The surface this nanobody covers on its target, the putative F-box protein PP2-B12 isoform X2 from Caesalpinioideae, is a patch of strands and neighboring loops where aromatic side chains sit among polar and charged ones. Every structure and binding outcome here comes from prediction, with nothing measured.

Target sequence: MASHDGQHKVTSSSNAHWKGDGTYEGDLEFSGLFRVPVRALNIVWGNDPRFWQFMYLKDDESRLIGFNQCALLVQVNWIEVTGKIPLSLLYRASSPTRYEIYYVVKFRVDAFGWHSAPIKFKVRLNNNNNNNNNGKEEEEEEEESEYEKSIIFEAYRKKQEEWHEIPGGEFSVSKKEGFVEFGMFEVESAWWKGNMVLAGVKIKAIV

Starting nanobody: EVQLVESGGGLVQAGGSLRLSCVASGIDVKNAPLAWYRQPPGNERDWVATIGASYTSYADSVKGRFTVSRDNAKNTLYLQMNSLEPEDTATYYCWDYANEIWGQGTLVTVSS

Backbone model:
């Protein structure tokens, strides 16, 4: 057989993916809260309406959660959503150096597939300049915070049509240089899942 | 039309190495979610490795021995297999997540 009945085909290119727009919202001086709107995240297939669709939130929802847009995960068998924030935006000399990351999501009543494969959360700090102390010996491992945790989302899915802040990372900021990279992934199965709404990521300073 | 064509399989002694190739047409492998699976004789297909835009992942049984990569100029996905063991004997398939397309497979036999 030469074809599979004319199913939708993705001619995959960089155009199928949504690349984050670099927009950040934060008030670390007063609230200890930094918001990464969904359009500031990198979303594999984020430009393919078969998989993801961007939408505006209604005013009352927007006031409740602090975001004005969201992305509906229509259905995917691959979750790769990432963000990258300069540490200079999170560094506070006189304030707590520890942060927690929360993914702000809602499950529609028809959400499916969230019981089978765990969603993996990862955090990595990229510190560029640690090799000069004992430079003639083996490289000492830079103190790089790495977080990796997997969660089955079904418990959140069961509370339909309400916004959740799912914990998906922790890290500490000791200097201004470098970046924090974070993400949520499900890339190890071909299991389809869908009808989750993602509004963004909140990074909260912990005192 | 999306097609994936695997090659590079064969007979190899335990401890040896092979490099599998998966040549794609109808898709651009750059940043595409793609995977290698394998089917041991008489068993179901097992996940081996995935490669995405910013992420690679490996099954525990192959970590440190197998490496997935791609050559965008040749539109080809690779699986470098080192330190092969008899339990690595399987037909190896590449998989395109977006279109749900398998290749036809390439047989790897690892003799003891």
């Amino acid at each position: 057989m030469a074809s599979h009945d004319g199913q939708h085909k993705v001619t995959s290119s960089s155009n199928a993916h949504w690349k984050g727009d670099g927009t950040y919202e934060g008030d670390l001086e007063f609230s200890g809260l930094f918001r990464v709107p969904v359009r500031a995240l990198n979303i594999v297939w984020g430009n393919d309406p078969r998989f993801w669709q961007f939408m505006y939130l209604k005013d009352d929802e927007s006031r409740l959660i602090g975001f004005n847009q969201c992305a509906l995960l229509v259905q995917v068998n691959w979750i790769e959503v990432t963000g990258k924030i300069p540490l200079s935006l999170l560094y506070r000399a006189s304030s707590p150096t520890r942060y927690e990351i929360y993914y702000v999501v809602k499950f529609r009543v028809d959400a499916f597939g969230w019981h089978s494969a765990p969603i993996k959360f990862k955090v990595r700090l990229n510190n560029n300049n640690n090799n000069n102390n004992n430079g003639k010996e083996e490289e000492e491992e830079e103190e790089e915070s790495e977080y990796e945790k997997s969660i089955i989302f079904e418990a959140y899915r069961k509370k339909q049509e309400e916004w959740h802040e799912i914990p998906g990372g922790e890290f500490s900021v000791s200097k201004k240089e470098g970046f924090v990279e974070f993400g949520m992934f499900e890339v190890e199965s071909a299991w389809w899942k869908g009808n989750m709404v993602l509004a963004g990521v909140k990074i909260k300073a912990i005192v | 039309e999306v097609q994936l064509v695997e090659s590079g399989g064969g007979l190899v002694q335990a401890g040896g190495s092979l490099r599998l190739s998966c040549v794609a047409s109808g898709i651009d492998v750059k940043n595409a979610p793609l995977a290698w699976y394998r089917q041991p004789p008489g068993n179901e297909r097992d996940w081996v490795a995935t490669i995405g835009a910013s992420y690679t992942s490996y099954a525990d049984s192959v970590k440190g021995r197998f490496t997935v990569s791609r050559d965008n100029a040749k539109n080809t996905l690779y699986l470098q297999m080192n330190s092969l063991e008899p339990e690595d004997t399987a037909t190896y398939y590449c998989w395109d997540y977006a279109n749900e397309i398998w290749g036809q497979g390439t047989l790897v036999t690892v003799s003891s």

Numbering is sequential along each chain rather than following an antibody scheme. Every mutation is in the binder, and each step is compared with the baseline, the best design up to that point.

## Step 1: Gly52 to Val

Gly52, in CDR2, just grazes the target's Trp78 and Glu80. Benchmarked against the baseline, the Val variant ranks far lower for predicted binding. It yields no reliable pose. Glycine has no side chain, so a branched one may simply not fit here.

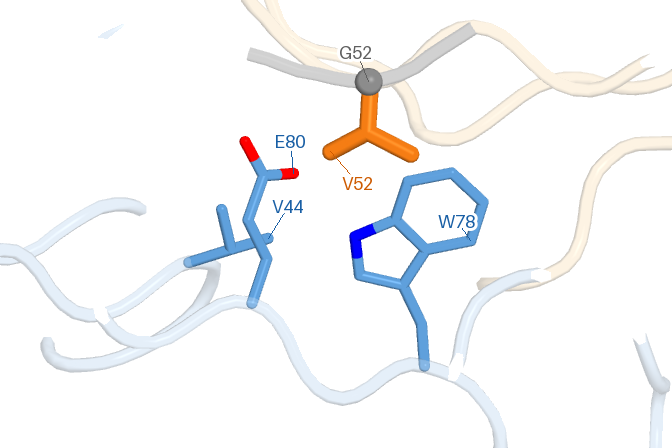
Gly52 to Val, overlaid on the baseline pose near Val44, Trp78 and Glu80, with the old residue gray, the new one orange and the target blue. These views use one predicted model apiece and draw its polar contacts as dashes; the description keeps to bonds found in a majority of the models.

## Step 2: Ala98 to Asp

Ala98, in CDR3, rests against the target's Trp45. Given Asp, predicted binding drops sharply. The model cannot place the binder with confidence, perhaps because a carboxylate against an aromatic ring gives up water without gaining a partner.

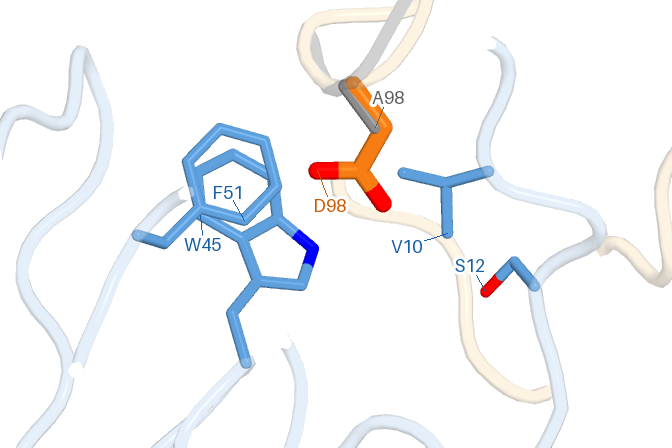
Ala98 to Asp, overlaid on the baseline pose near target Trp45 and Phe51.

## Step 3: Asn31 to Thr

Asn31, in CDR1, hydrogen bonds through its backbone to the target's His17. The Thr variant behaves in the model much like the baseline. Thr keeps that bond and adds side-chain hydrogen bonding and packing with His17, apparently too little to matter. Asn stays.

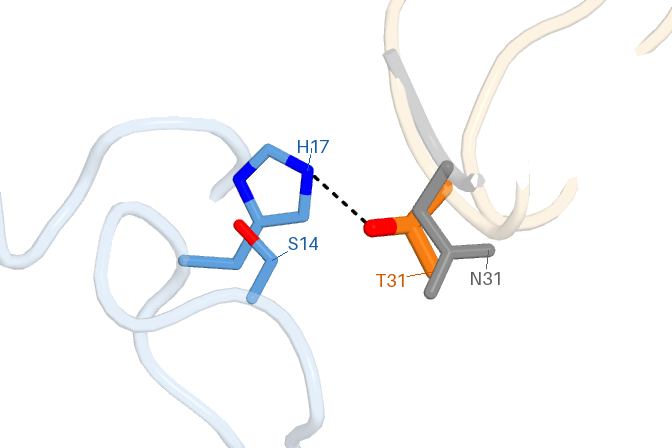
Asn31 to Thr, with target Ser14 and His17.

## Step 4: Tyr97 to Arg

Tyr97, in CDR3, lies against the target's Trp45, Asn77 and Trp78, and its backbone bonds to Asn77. In a word, the prediction for Arg is worse.

Arg keeps those contacts and bonds to the target backbone at Asn77 and Ser189, but the pose shifts. Despite new contacts elsewhere, binder Trp47 leaves target Glu188, and binder Thr50 loses its bond to target Val187. Those losses may outweigh the gains.

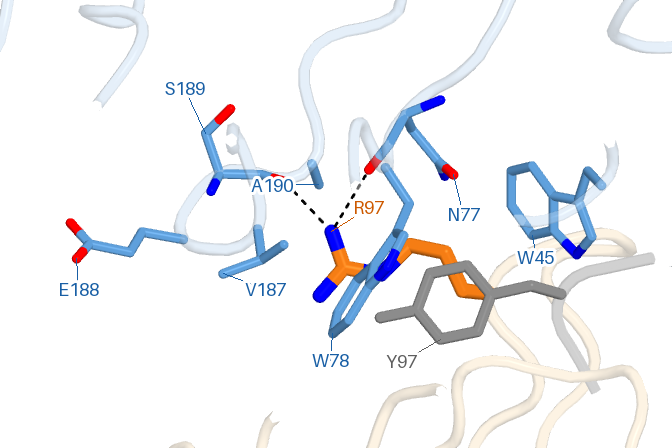
Tyr97 to Arg, with target Trp45, Asn77, Trp78 and Ser189.

## Step 5: Ala32 to Leu and Ala98 to Leu

Ala32 has no lasting target contact, while Ala98 touches the target's Trp45. Modeled together, the leucines appear to leave binding about unchanged. Leu32 reaches target Ser13, and Leu98 meets both Trp45 and Phe51. Position 98 seems to accept nonpolar bulk, at least in this pairing, but neither mutation is kept.

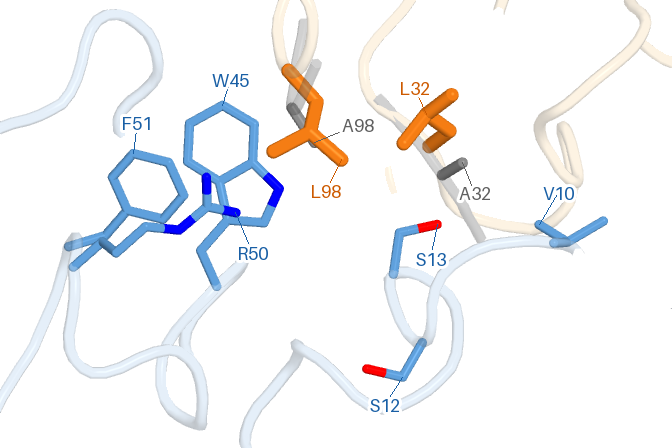
Ala32 to Leu and Ala98 to Leu, with target Ser13, Trp45 and Phe51.

## Step 6: Tyr97 to Gly

This removes the ring that sits against the target's Trp45, Asn77 and Trp78. Against the baseline, the Gly variant ranks about equally for predicted binding, so Tyr stays.

The backbone bond to Asn77 survives. The pose shifts, bringing binder Pro33, Thr50 and Trp95 against target His17, Val187 and Asn77 respectively, which may compensate for the missing ring.

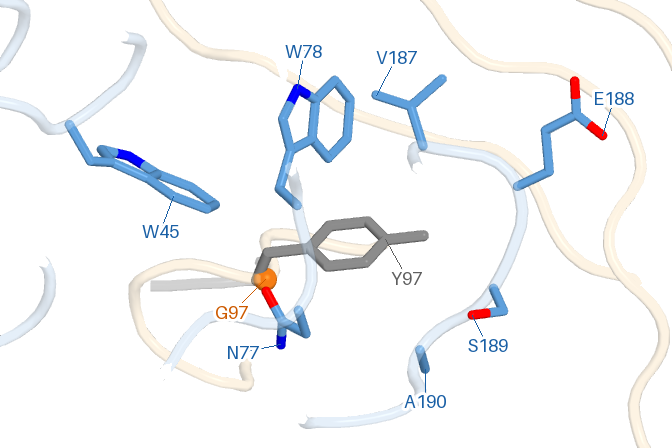
Tyr97 to Gly, with target Trp45, Asn77 and Trp78.

## Step 7: Ile101 to Leu

Ile101, in CDR3, makes no sustained contact with the target. With Leu, predicted binding stays roughly level. Leu does not engage the target either, so this conservative swap probably has little to act on, and it is not kept.

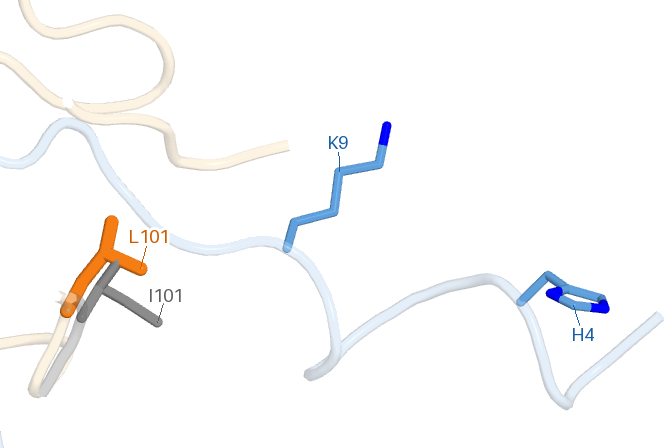
Ile101 to Leu, with target His4 and Lys9.

## Step 8: Tyr97 to Met

Here a flexible, nonpolar chain replaces the ring beside the target's Trp45, Asn77 and Trp78. The Met variant behaves as a severely compromised binder in the prediction, with no dependable pose. Losing the ring cannot be the whole reason, since Gly is tolerated, and the contacts leave the difference unexplained.

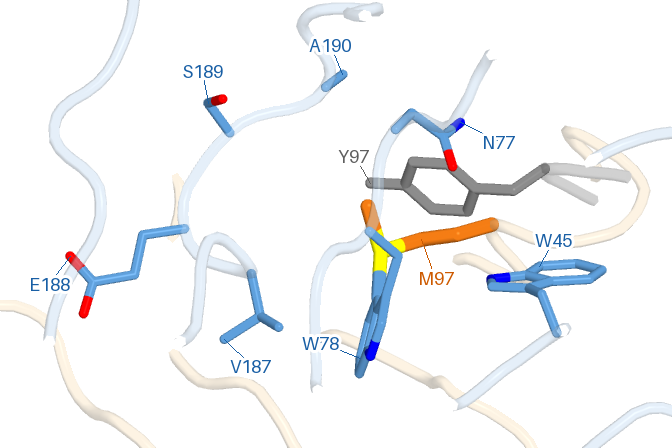
Tyr97 to Met, with target Trp45, Asn77 and Trp78.

## Step 9: Ala53 to Gln and Ile101 to Ser

Ala53, in CDR2, bonds through its backbone to the target's Glu80, while Ile101 has no regular partner. Summed up in a word, the predicted result is better, and the pair enters the baseline.

Gln53 keeps the backbone bond and extends onto target His17 and Val44, although binder Pro33 loses touch with Val44. Ser101 stays clear of the target. The added packing is a plausible cause, but with both mutations arriving together, neither can take the credit.

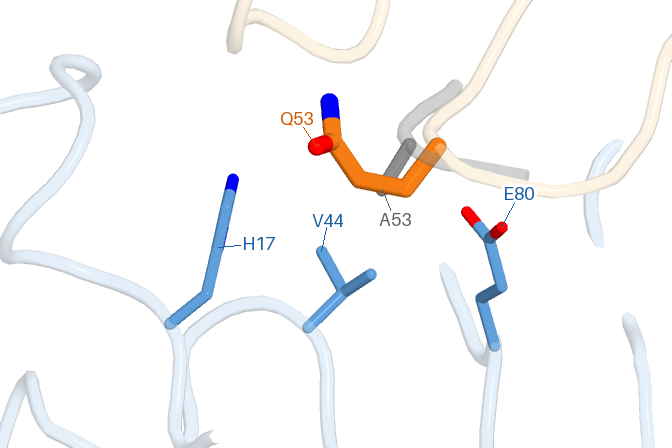
Ala53 to Gln, with target His17, Val44 and Glu80.

## Step 10: Gly52 to Tyr

Gly52 still only brushes the target's Trp78 and Glu80. What is modeled here is a large aromatic replacement, and it appears to impair binding severely. No credible pose emerges. As with Val, lack of room is the likely problem.

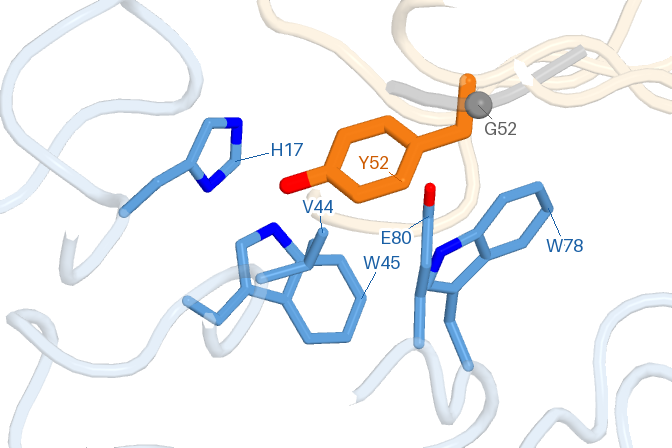
Gly52 to Tyr, overlaid on the baseline pose near target Trp78 and Glu80.

## Step 11: Asn31 to Val

In this baseline, Asn31 touches the target's Ser13 as well as bonding to His17. The Val variant ranks about level with the baseline for predicted binding and is set aside. It trades Ser13 for Ser14 and keeps the His17 bond, which uses the binder's backbone and so can survive a change of side chain.

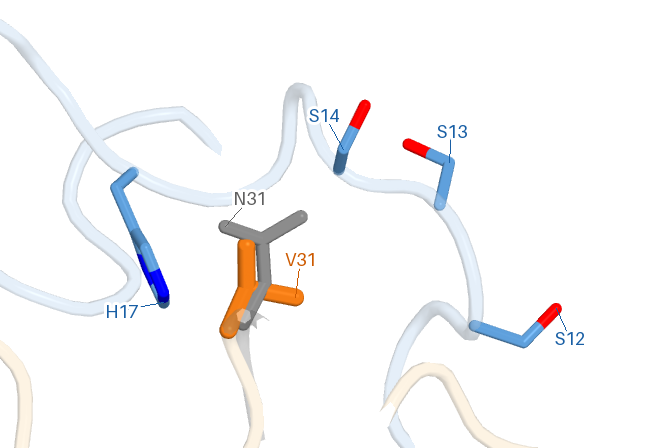
Asn31 to Val, with target Ser13, Ser14 and His17.

## Step 12: Gly52 to Leu and Tyr97 to Phe

Gly52 skims the target's Trp78 and Glu80. Tyr97 contacts Trp45, Asn77, Trp78 and now Ala190. Given both mutations, predicted binding falls steeply, and the model finds no trustworthy pose. The earlier results at position 52 make Leu the suspect, though this step cannot separate the two.

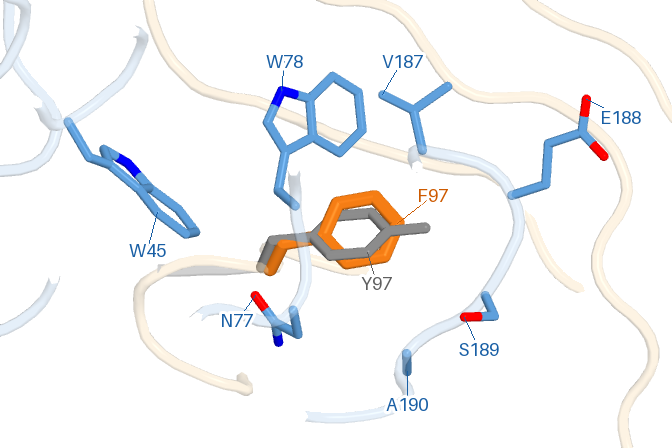
Tyr97 to Phe, overlaid on the baseline pose near target Trp45, Asn77 and Trp78.

## Step 13: Asn31 to Asp

Asn31, which touches the target's Ser13 and bonds to His17, takes on a negative charge with little change in shape. The Asp variant behaves as an improved binder in the model and becomes the baseline.

The backbone bond to His17 remains, the Ser13 contact fades, and nothing new appears. A favorable electrostatic effect is possible, but the contacts do not explain the gain.

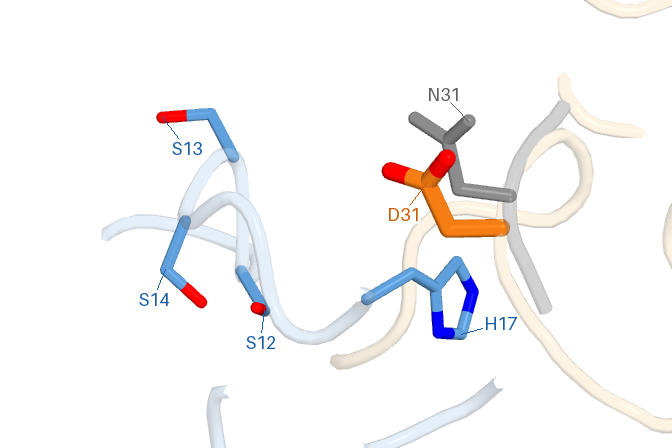
Asn31 to Asp, with target Ser13 and His17.

## Step 14: Gln53 to Gly

Gln53 leans on the target's His17 and Val44, with its backbone bonded to Glu80. The short verdict on Gly is much worse, as predicted binding goes.

Only the Glu80 bond remains at this position. Some contacts form elsewhere, but binder Trp47, Thr50 and Tyr55 lose their links to target Glu188, Val187 and Lys120 respectively. The Gln side chain may both supply packing and steady CDR2, which glycine would leave more flexible.

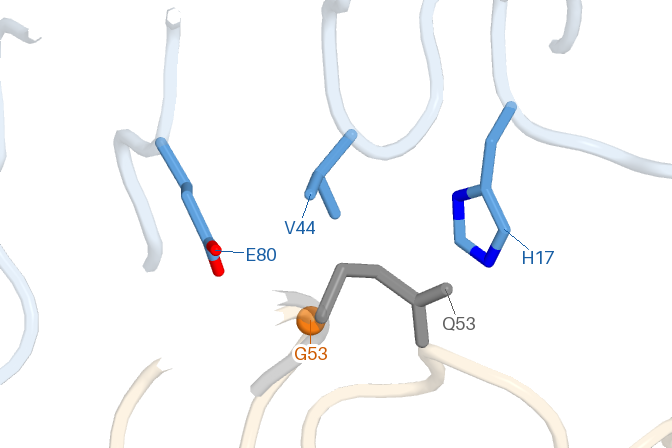
Gln53 to Gly, with target His17, Val44 and Glu80.

## Step 15: Tyr55 to Arg

Tyr55, in CDR2, hydrogen bonds to the target's Lys120 and lies across Lys122, Phe185 and Val187. Arg is modeled in its place and appears to weaken binding greatly.

The pose shifts, and Arg forms a salt bridge with target Glu143. However, it loses Lys120 and Val187 and sits close to the positively charged Lys122 and Arg124. Repulsion and lost nonpolar packing probably outweigh the bridge.

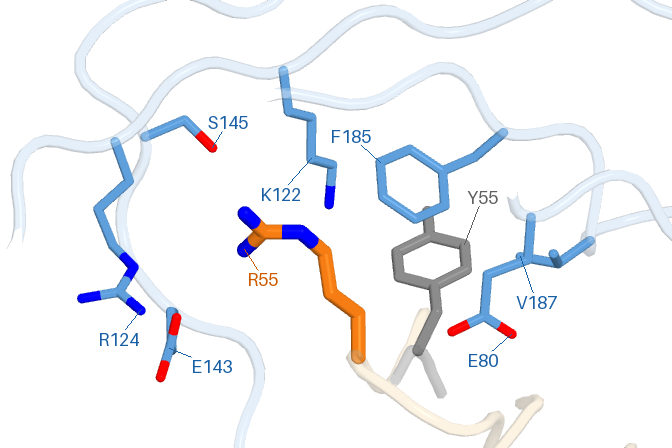
Tyr55 to Arg, with target Lys122, Arg124, Glu143 and Phe185.

## Step 16: Gly26 to Tyr and Glu100 to His

Gly26, in CDR1, scarcely reaches the target's Thr11. Glu100, in CDR3, rests on the target's Trp192 and hydrogen bonds to it. Set against the baseline, this variant ranks far lower for predicted binding, with no convincing pose. Tyr could strain CDR1, or His could disrupt the Trp192 contact, and the two effects cannot be told apart.

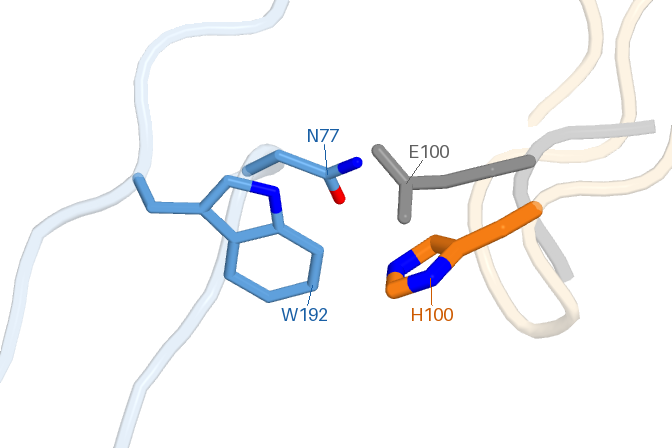
Glu100 to His, with target Asn77 and Trp192.

## Step 17: Tyr55 to Ile

Tyr55 still bonds to the target's Lys120 and covers Lys122, Phe185 and Val187. Given Ile, predicted binding rises sharply, and the mutation joins the baseline.

Ile drops both lysine contacts and touches only Phe185 and Val187. A compact hydrocarbon likely fits that nonpolar pair better while leaving the lysines free to stay hydrated. This also fits the result with Arg, which brings charge into the same spot.

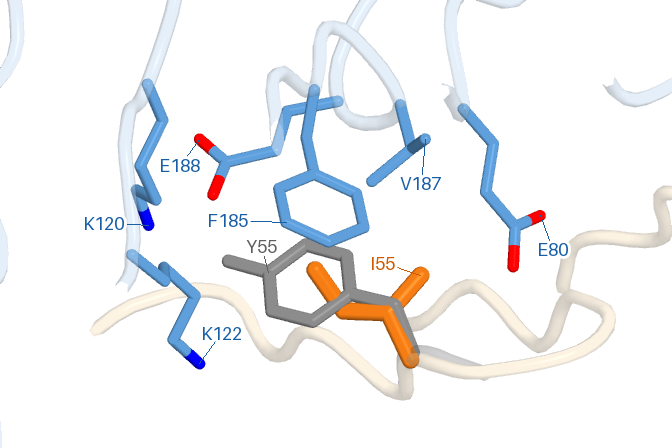
Tyr55 to Ile, with target Lys120, Lys122, Phe185 and Val187.

## Step 18: Tyr97 to Phe

Tyr97 sits against the target's Trp45, Asn77 and Trp78, with its backbone bonded to Asn77. The Phe variant behaves in the model as roughly equivalent to the baseline, so Tyr remains.

Phe preserves those contacts and also touches target Ala190, suggesting that the hydroxyl is dispensable. Although the baseline has changed since step 12, this points further toward Leu52 as the cause of that result.

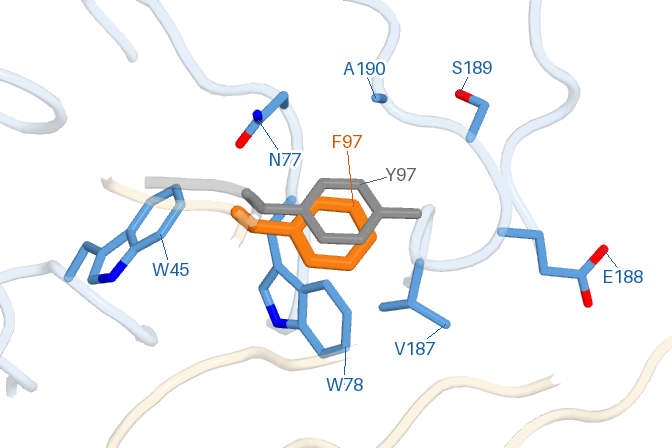
Tyr97 to Phe, with target Trp45, Asn77, Trp78 and Ala190.

## What this target wants

The best design is the one from step 17, carrying Asn31 to Asp, Ala53 to Gln, Tyr55 to Ile and Ile101 to Ser. It is predicted to bind far better than the start, with a confidently modeled interface.

Final nanobody: EVQLVESGGGLVQAGGSLRLSCVASGIDVKDAPLAWYRQPPGNERDWVATIGQSITSYADSVKGRFTVSRDNAKNTLYLQMNSLEPEDTATYYCWDYANESWGQGTLVTVSS

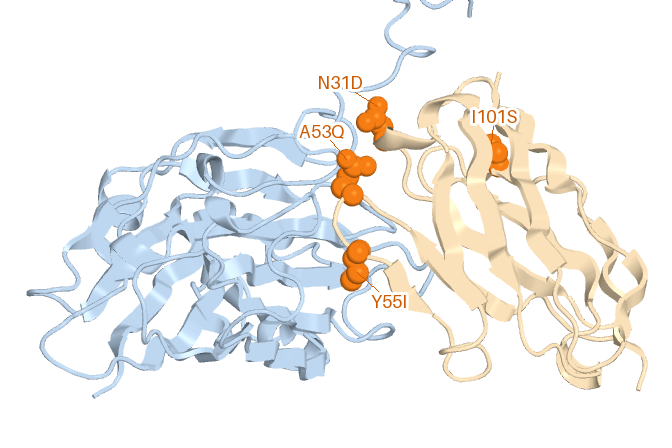
The final complex, with the target pale blue, the binder pale orange and the side chains that differ from the start as orange spheres.

The predictions favor a close-fitting CDR2: Gly at 52, Gln at 53 against target His17 and Val44, and a compact nonpolar Ile at 55 on target Phe185 and Val187. Around these, binder Ser54 bonds to target Glu80, Thr50 bonds to the target's Val187 backbone, and Trp47 and Ser57 meet target Glu188. These supporting residues are never varied, so their roles are inferred from the structures.

The target's tryptophans hold much of the rest. Binder Pro33 and Tyr97 cover Trp45 and Trp78, Ala98 adds nonpolar contact with Trp45, and Glu100 engages Trp192. Position 97 accepts Tyr, Phe or, with a shifted pose, Gly. At position 31, where the backbone bonds to target His17, Asp is the preferred side chain among those tried.

The predictions argue against bulk at binder position 52, Gly at 53, positive charge at 55, Arg or Met at 97, and Asp at 98. Extra contacts alone are a poor guide on this surface, where matching each side chain's size and charge to its neighbors appears to matter more.